# Fitting a minibinder to a DUF1330 protein

A phenylalanine, with a proline and an isoleucine on the same helix, offers a nonpolar patch on the target, a DUF1330 domain-containing protein from Flavobacteriaceae. Charged and polar residues share the site.

Target sequence: MSQSYIEVTPEKFKEFIDFEIEGPFQMLNLLKFKEKVNETGTSGAEAYLEYMKAATPFFQDSKAKIIFNGKPMFNIIGPENHLEWDKVLIVEYASKQDFLGMITKEGYPGHLRTRALEDSRLILCTS

The 63-residue minibinder meets it with two helices.

Starting sequence: MTRRERLEKMLKEAIKRRHRLFRQLYEVVEEGGGNAEEEANELKRRHKDAQRRIDYLTWLLNQ

Co-folded model of the target and the binder:
């Protein structure tokens, strides 16, 4: 039985707030779009573009940097006839406070992201 | 206002409330006052309640 992960739980959110990290980090987004979004009548990919458009001012205010935006094309290692993800997006933030400040700001369009996705991972990385 | 329009308005308001609960949780944990853990636990409970309402309204809209 498969399970999807789209939104952070409040438990994981608090755990992340408590997680100590300094300096810049990268958020790896692995995204699987819905085929159709009932609320908009559009594809998940189109709905995700609407989220990115609405979120742009919040990214700019947080000085977030998209350092990779790509479309998976081929699994060299992985399921032979199945691509698990439709988009790989890596965003760099200067600090945890910049990221948390952005996603908690009034008007941040998180619900537009949620309704576009069938599944996702959001993974904090450092280099 | 149609039933669907009313449900969509209710869903939008529920989403805004859930968002405010995340902001409040962030603020409580960052300030770390003497009641922070109890306040955080209450906010997590309220977030779960808000999520259940969002899920229910979403289900109704998809019938």
């Amino acid at each position: 039985m498969s399970q999807s992960y789209i939104e952070v739980t409040p438990e994981k959110f608090k755990e992340f707030i408590d997680f100590e990290i300094e300096g810049p980090f990268q958020m790896l987004n692995l995204l699987k779009f819905k085929e159709k979004v009932n609320e908009t009548g559009t594809s998940g990919a189109e709905a995700y573009l609407e989220y990115m458009k609405a979120a742009t001012p919040f990214f700019q205010d947080s000085k977030a940097k998209i350092i990779f935006n790509g479309k998976p094309m081929f699994n060299i290692i992985g399921p032979e006839n199945h691509l698990e993800w439709d988009k790989v997006l890596i965003v760099e933030y200067a600090s945890k406070q910049d990221f948390l400040g952005m996603i908690t700001k009034e008007g941040y369009p998180g619900h537009l992201r949620t309704r576009a996705l069938e599944d996702s991972r959001l993974i904090l990385c450092t280099s | 206002m149609t039933r669907r329009e009313r449900l969509e308005k209710m869903l939008k308001e529920a989403i805004k409330r859930r968002h405010r609960l995340f902001r409040q949780l962030y603020e409580v944990v960052e300030e770390g006052g003497g009641n922070a853990e109890e306040e955080a636990n209450e906010l997590k409970r309220r977030h779960k309640d808000a999520q259940r309402r969002i899920d229910y309204l979403t289900w109704l809209l998809n019938q």

All structures here are models, so read every effect on binding as a prediction rather than a measurement. Each step makes two swaps in the current lead, the best design so far, and is compared with it. Residues belong to the binder unless marked as the target's.

## Step 1

What happens with His19 to Tyr and Leu25 to Asn, both in the first helix? His19 hydrogen-bonds to the backbone of target Thr104 and Lys105, and Leu25 rests on target Phe13.

Computed binding goes down sharply. No reliable placement emerges, so contacts cannot explain why, though polar asparagine probably suits an aromatic neighbor poorly.

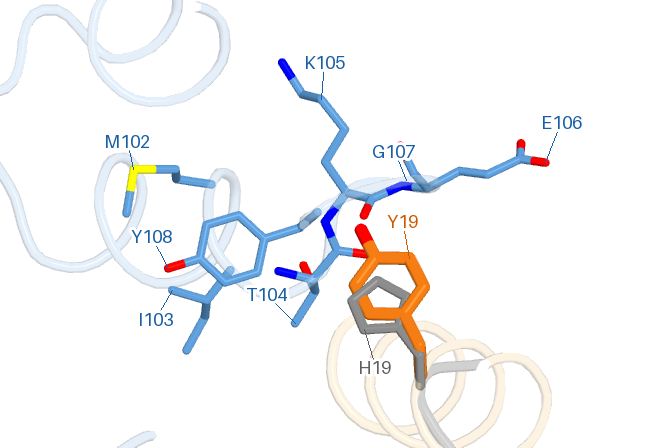
His19 to Tyr, laid onto the earlier pose near target Thr104 and Lys105, with the old side chain gray, the new one orange and target residues blue. The close-ups each come from a single predicted structure, whose polar contacts are dashed; the text follows the consensus of the predictions, so the two can differ.

## Step 2

How do Arg18 to Lys and Lys44 to Ala fare? Arg18 forms a salt bridge with target Glu7, while Lys44, in the second helix, touches target Pro10 and Glu11.

This variant is predicted to bind far more tightly and becomes the current lead. Lys18 keeps the bridge, Ala44 stays against target Pro10, and Phe22 gains target Ile103 and Thr104. The small alanine may let the helices settle closer.

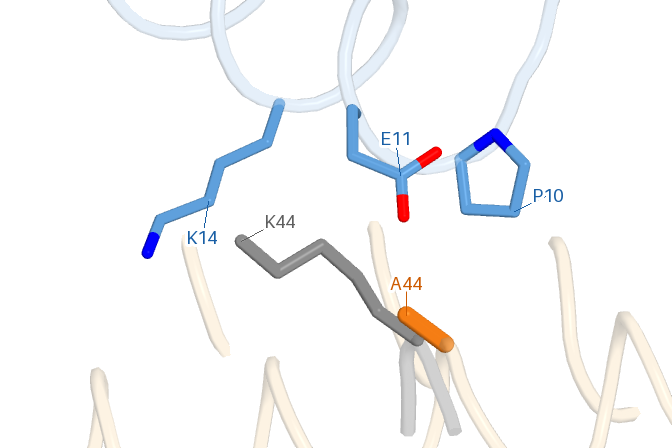
Lys44 to Ala beside target Pro10, Glu11 and Lys14.

## Step 3

What about Lys18 to Leu with Leu25 to Phe? Lys18 pairs with target Glu7, and Leu25 lies against target Pro10 and Phe13.

The predicted effect is strongly negative. The binder's placement is uncertain, but leucine cannot form a salt bridge, and phenylalanine may crowd the patch.

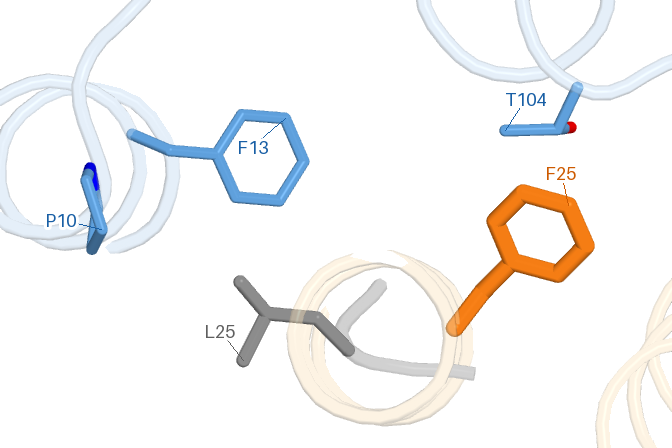
Leu25 to Phe near target Pro10 and Phe13.

## Step 4

What follows from His19 to Leu and Arg23 to Phe? Both original residues touch target Thr104; His19 also bonds to the backbone of target Lys105, and Arg23 reaches target Glu106.

The pair is expected to hurt binding badly. Both replacements still meet target Thr104, but Phe22 loses it. Leucine cannot make histidine's hydrogen bond, a plausible part of the cost.

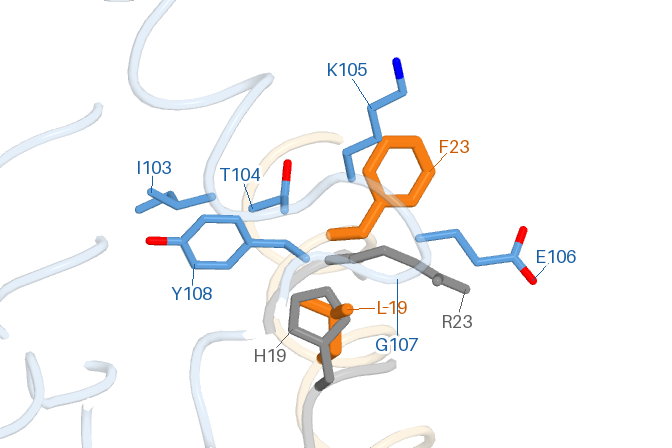
His19 to Leu and Arg23 to Phe beside target Thr104, Lys105 and Glu106.

## Step 5

Do Arg23 to Leu and Lys48 to Arg matter? Arg23 contacts target Thr104 and Glu106, and Lys48 bridges to target Glu11.

Computed binding falls steeply. Arg48 preserves the bridge, but Leu23 keeps only target Thr104, and Phe22 leaves target Ile103 and Thr104, suggesting looser packing there.

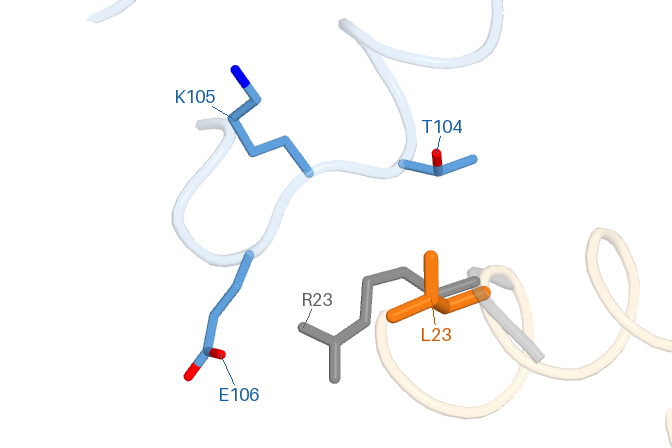
Arg23 to Leu near target Thr104 and Glu106.

## Step 6

What do Phe22 to Met and Glu30 to Met do? Phe22 sits among target Val8, Phe13, Ile103 and Thr104, and Glu30 touches target Ile17.

Predicted binding is about the same, and the current lead stays. Met22 retains only target Phe13, while Met30 meets target Ile17. Flexible, nonpolar methionine may suffice, or the swaps may offset each other.

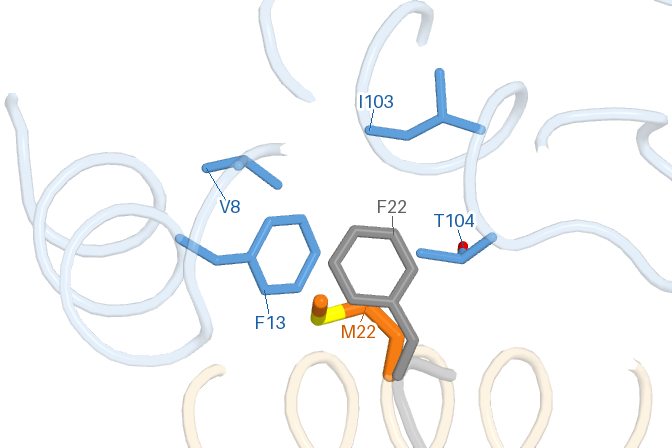
Phe22 to Met among target Val8, Phe13, Ile103 and Thr104.

## Step 7

How does Arg23 to Lys combine with Tyr26 to Thr? Arg23 touches target Thr104 and Glu106, while Tyr26 spans target Phe13, Ile17, Leu100 and Thr104.

The design is predicted to bind much more weakly. Lys23 keeps target Thr104, but Thr26 misses target Phe13 and Leu100. Threonine is probably too short to cover this nonpolar surface.

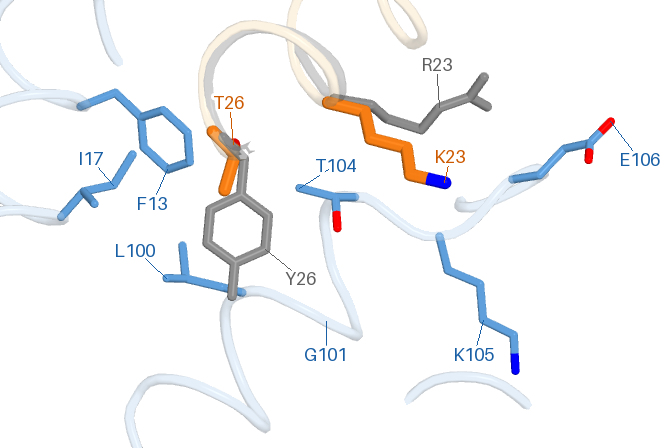
Tyr26 to Thr and Arg23 to Lys near target Phe13, Ile17, Leu100 and Thr104.

## Step 8

What comes of Leu25 to Met and Glu30 to Tyr? Leu25 contacts target Pro10 and Phe13, and Glu30 leans on target Ile17.

Together they are predicted to impair binding greatly. Met25 keeps both partners, Tyr30 hydrogen-bonds to target Gln97, and Ala40 loses target Lys14. These modest changes do not explain the drop.

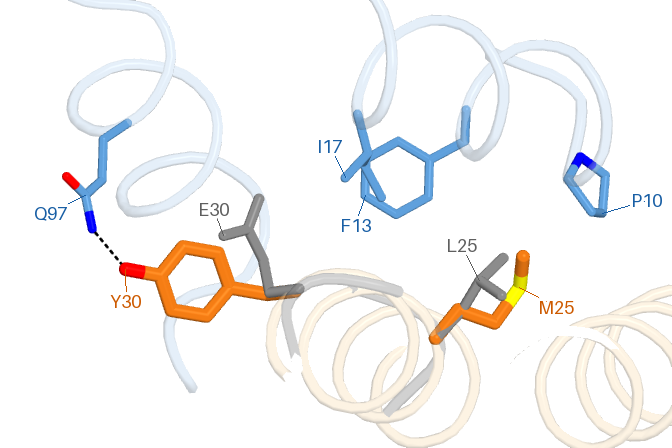
Leu25 to Met and Glu30 to Tyr with target Pro10, Phe13, Ile17 and Gln97.

## Step 9

How about Lys18 to His and Asn62 to Leu? Lys18 bridges to target Glu7, while Asn62, near the binder's end, grazes target Asn38.

Computed binding goes far down. Leu62 settles against target Asn38, but His18 scarcely reaches target Glu7. Histidine is shorter and mostly uncharged, so the lost bridge is a likely cause.

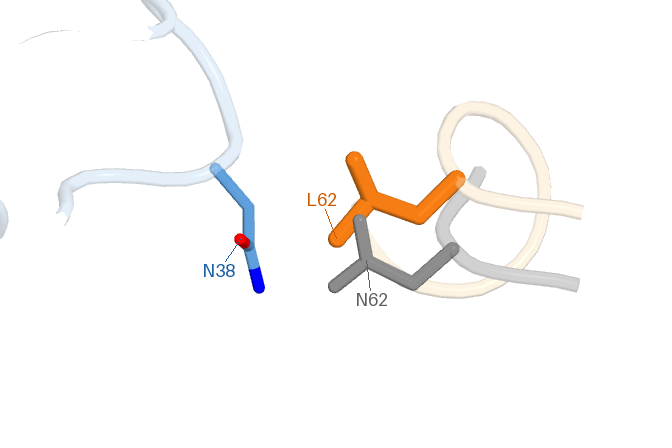
Asn62 to Leu beside target Asn38.

## Step 10

What if Arg23 to Leu comes with Thr58 to Arg? Arg23 lies against target Thr104 and Glu106, and Thr58 brushes target Glu39.

The predicted effect is heavily negative. Arginine could in principle pair with the glutamate, but without a dependable model of the complex the cause stays open.

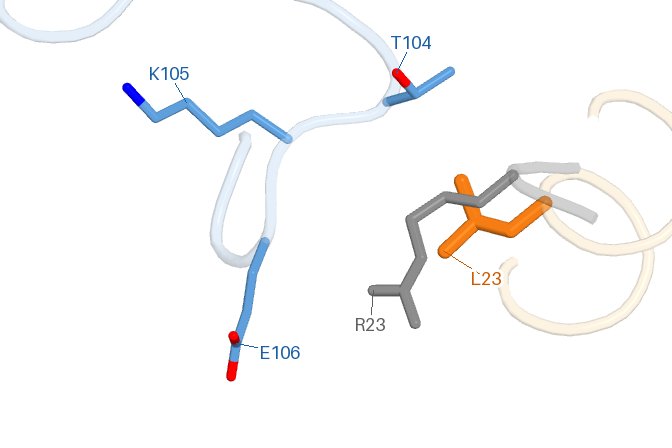
Arg23 to Leu with target Thr104, Lys105 and Glu106.

## Step 11

Where do Arg23 to His and Val29 to Lys take the design? Arg23 meets target Thr104 and Glu106, and Val29 touches target Ile17.

It is predicted to bind far more weakly. The binder sits differently, with neither new residue holding a steady contact. A charge facing nonpolar isoleucine may disfavor the earlier arrangement.

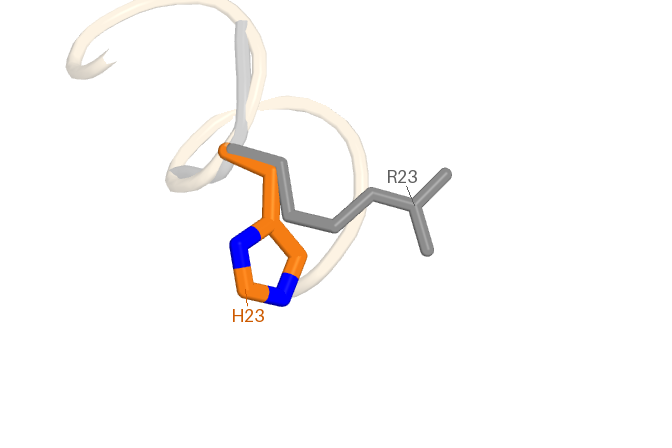
Arg23 to His, with the old binder laid onto the new pose and no target residue close enough to draw.

## Step 12

What results from Ile15 to Met and Ala40 to Gly? Ile15 rests on target His111, and Ala40 on target Lys14.

The swaps are expected to hurt binding, though less than earlier setbacks. Met15 keeps its partner, while Gly40 hardly reaches target Lys14. Glycine lacks alanine's methyl group and may also loosen the helix.

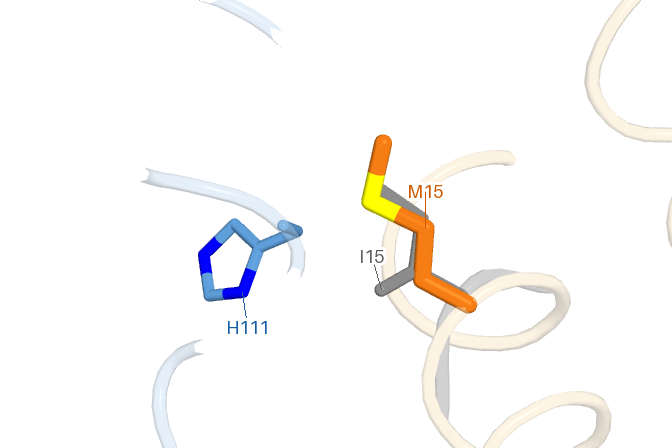
Ile15 to Met beside target His111.

## Step 13

How does Arg23 to Lys fare alongside Asn41 to Gln? Arg23 contacts target Thr104 and Glu106, and Asn41, in the second helix, skims target Lys14.

Computed binding goes up greatly, making this the current lead. The binder shifts, Lys23 touches only target Thr104, and Gln41 hydrogen-bonds to target Glu11. Glutamine's extra carbon may supply the reach, though neither swap is tested alone.

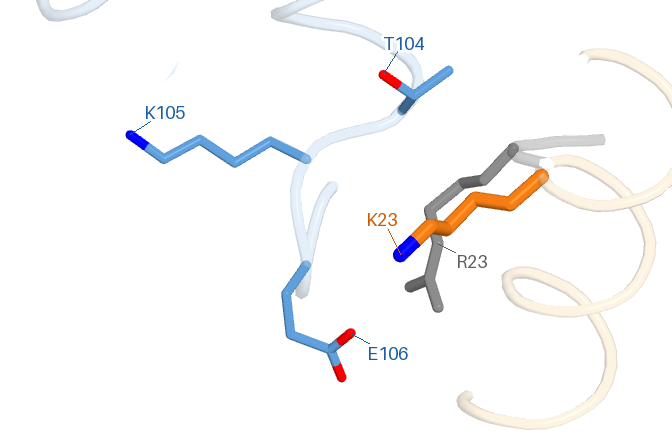
Arg23 to Lys near target Thr104 and Glu106.

## Step 14

What changes with Gln51 to Ser and Trp59 to Tyr? Gln51 touches target His111 and Thr114, bonding to the former's backbone, and Trp59 lies on target Glu39.

Computed binding holds roughly level, so the current lead remains. Tyr59 keeps its partner, while Ser51 only brushes target Glu7 and Thr114. The lost hydrogen bond may contribute little.

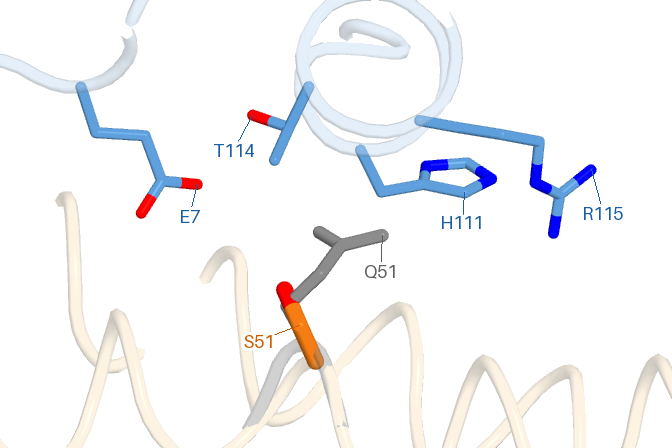
Gln51 to Ser near target Glu7, His111 and Thr114.

## Step 15

What do Glu30 to Pro and Ala40 to Leu bring? Glu30 grazes target Ile17, and Ala40 now sits against target Pro10.

They are predicted to impair binding severely. Pro30 makes no lasting contact, Leu40 meets target Pro10 and Lys14, and the shifted binder loses His19's bond to target Thr104. Proline may distort the helix, and leucine may be too bulky.

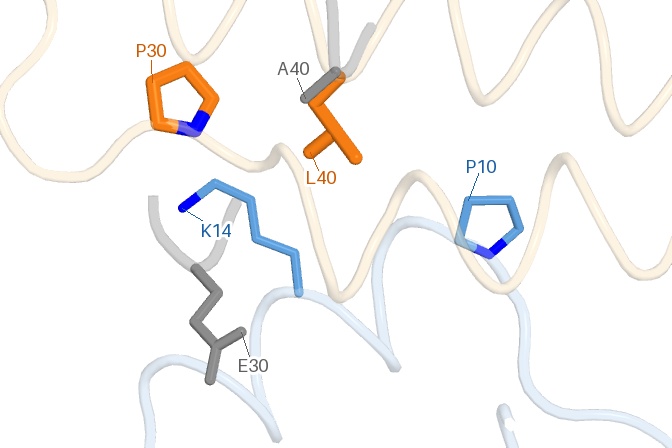
Ala40 to Leu and Glu30 to Pro, with the old binder laid onto the new pose and target Pro10 and Lys14 drawn.

## Step 16

How do Ile15 to Arg and Ala40 to Val compare? Ile15 touches target His111, and Ala40 touches target Pro10.

Much weaker binding is predicted. Arg15 gains a salt bridge with target Glu39, but the binder shifts, Val40 moves to target Lys14, and Gln41 loses its hydrogen bond. Branched valine may fit poorly here.

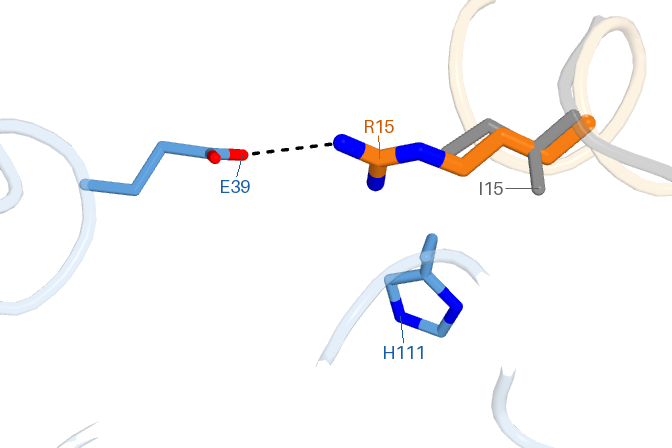
Ile15 to Arg near target Glu39 and His111, with the old binder laid onto the new pose.

## Step 17

What is the effect of Lys23 to Ser and Gln41 to His? Lys23 rests on target Thr104, and Gln41 bonds to target Glu11.

Computed binding drops sharply. In a shifted pose, Ser23 bonds to the backbone of target Thr104, His41 finds no stable partner, and Phe22 leaves target Ile103 and Thr104. The losses probably outweigh the new bond.

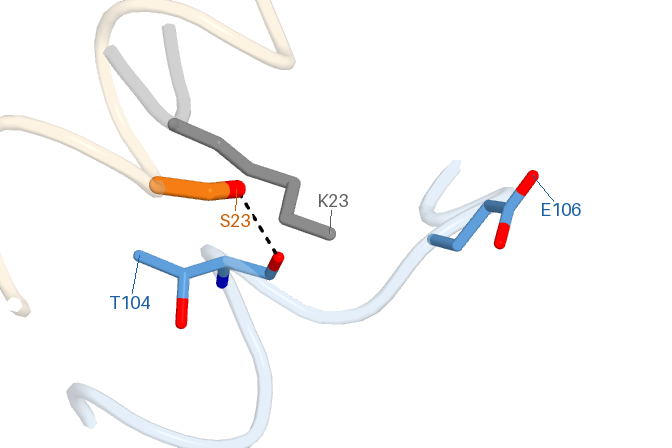
Lys23 to Ser beside target Thr104 and Glu106.

## Step 18

What happens when Lys18 to Arg and Gln41 to Asn restore two starting residues? Lys18 pairs with target Glu7, and Gln41 with target Glu11.

The predicted effect is large and negative. Arg18 keeps the salt bridge, but Asn41 has no steady contact, consistent with asparagine being too short.

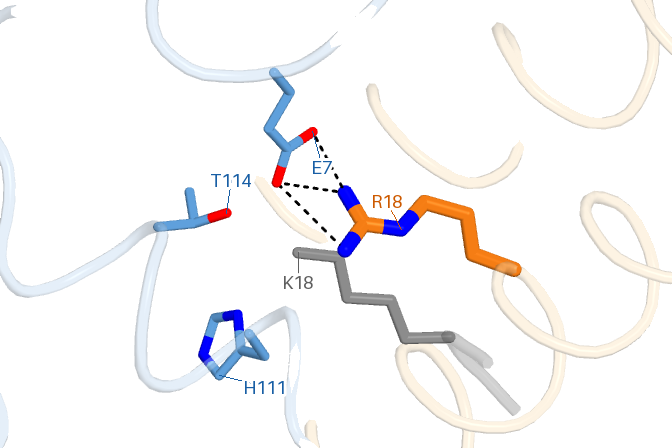
Lys18 to Arg near target Glu7, His111 and Thr114.

## What this target wants

The best design comes from step 13 and is predicted to bind far more tightly than the start. It carries Arg18 to Lys, Arg23 to Lys, Asn41 to Gln and Lys44 to Ala.

Final sequence: MTRRERLEKMLKEAIKRKHRLFKQLYEVVEEGGGNAEEEAQELARRHKDAQRRIDYLTWLLNQ

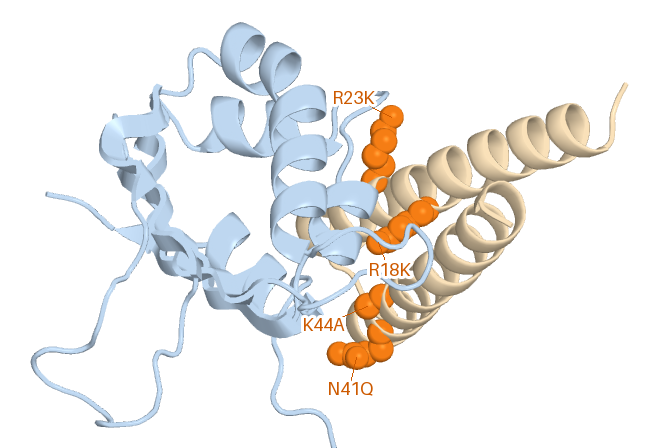
The final complex, with the target pale blue, the binder pale orange and side chains that differ from the start as orange spheres.

Because swaps come in pairs, single-position lessons are inferences. On the first helix, the predictions favor nonpolar cover for target Phe13 and Ile17: Phe22, Leu25, Val29 and the large ring of Tyr26. They also favor His19 bonding to the target's backbone, Lys18 pairing with target Glu7, and Lys23 against target Thr104.

On the second helix, they favor small alanines at 40 and 44 against target Pro10, and Gln41 reaching target Glu11. Positions 51 and 59 appear more forgiving, and methionine seems tolerated at 22. The predictions argue against removing the charge at 18, shrinking 26, placing polar side chains at 25 or 29, putting proline at 30, or using glycine or bulkier residues at 40.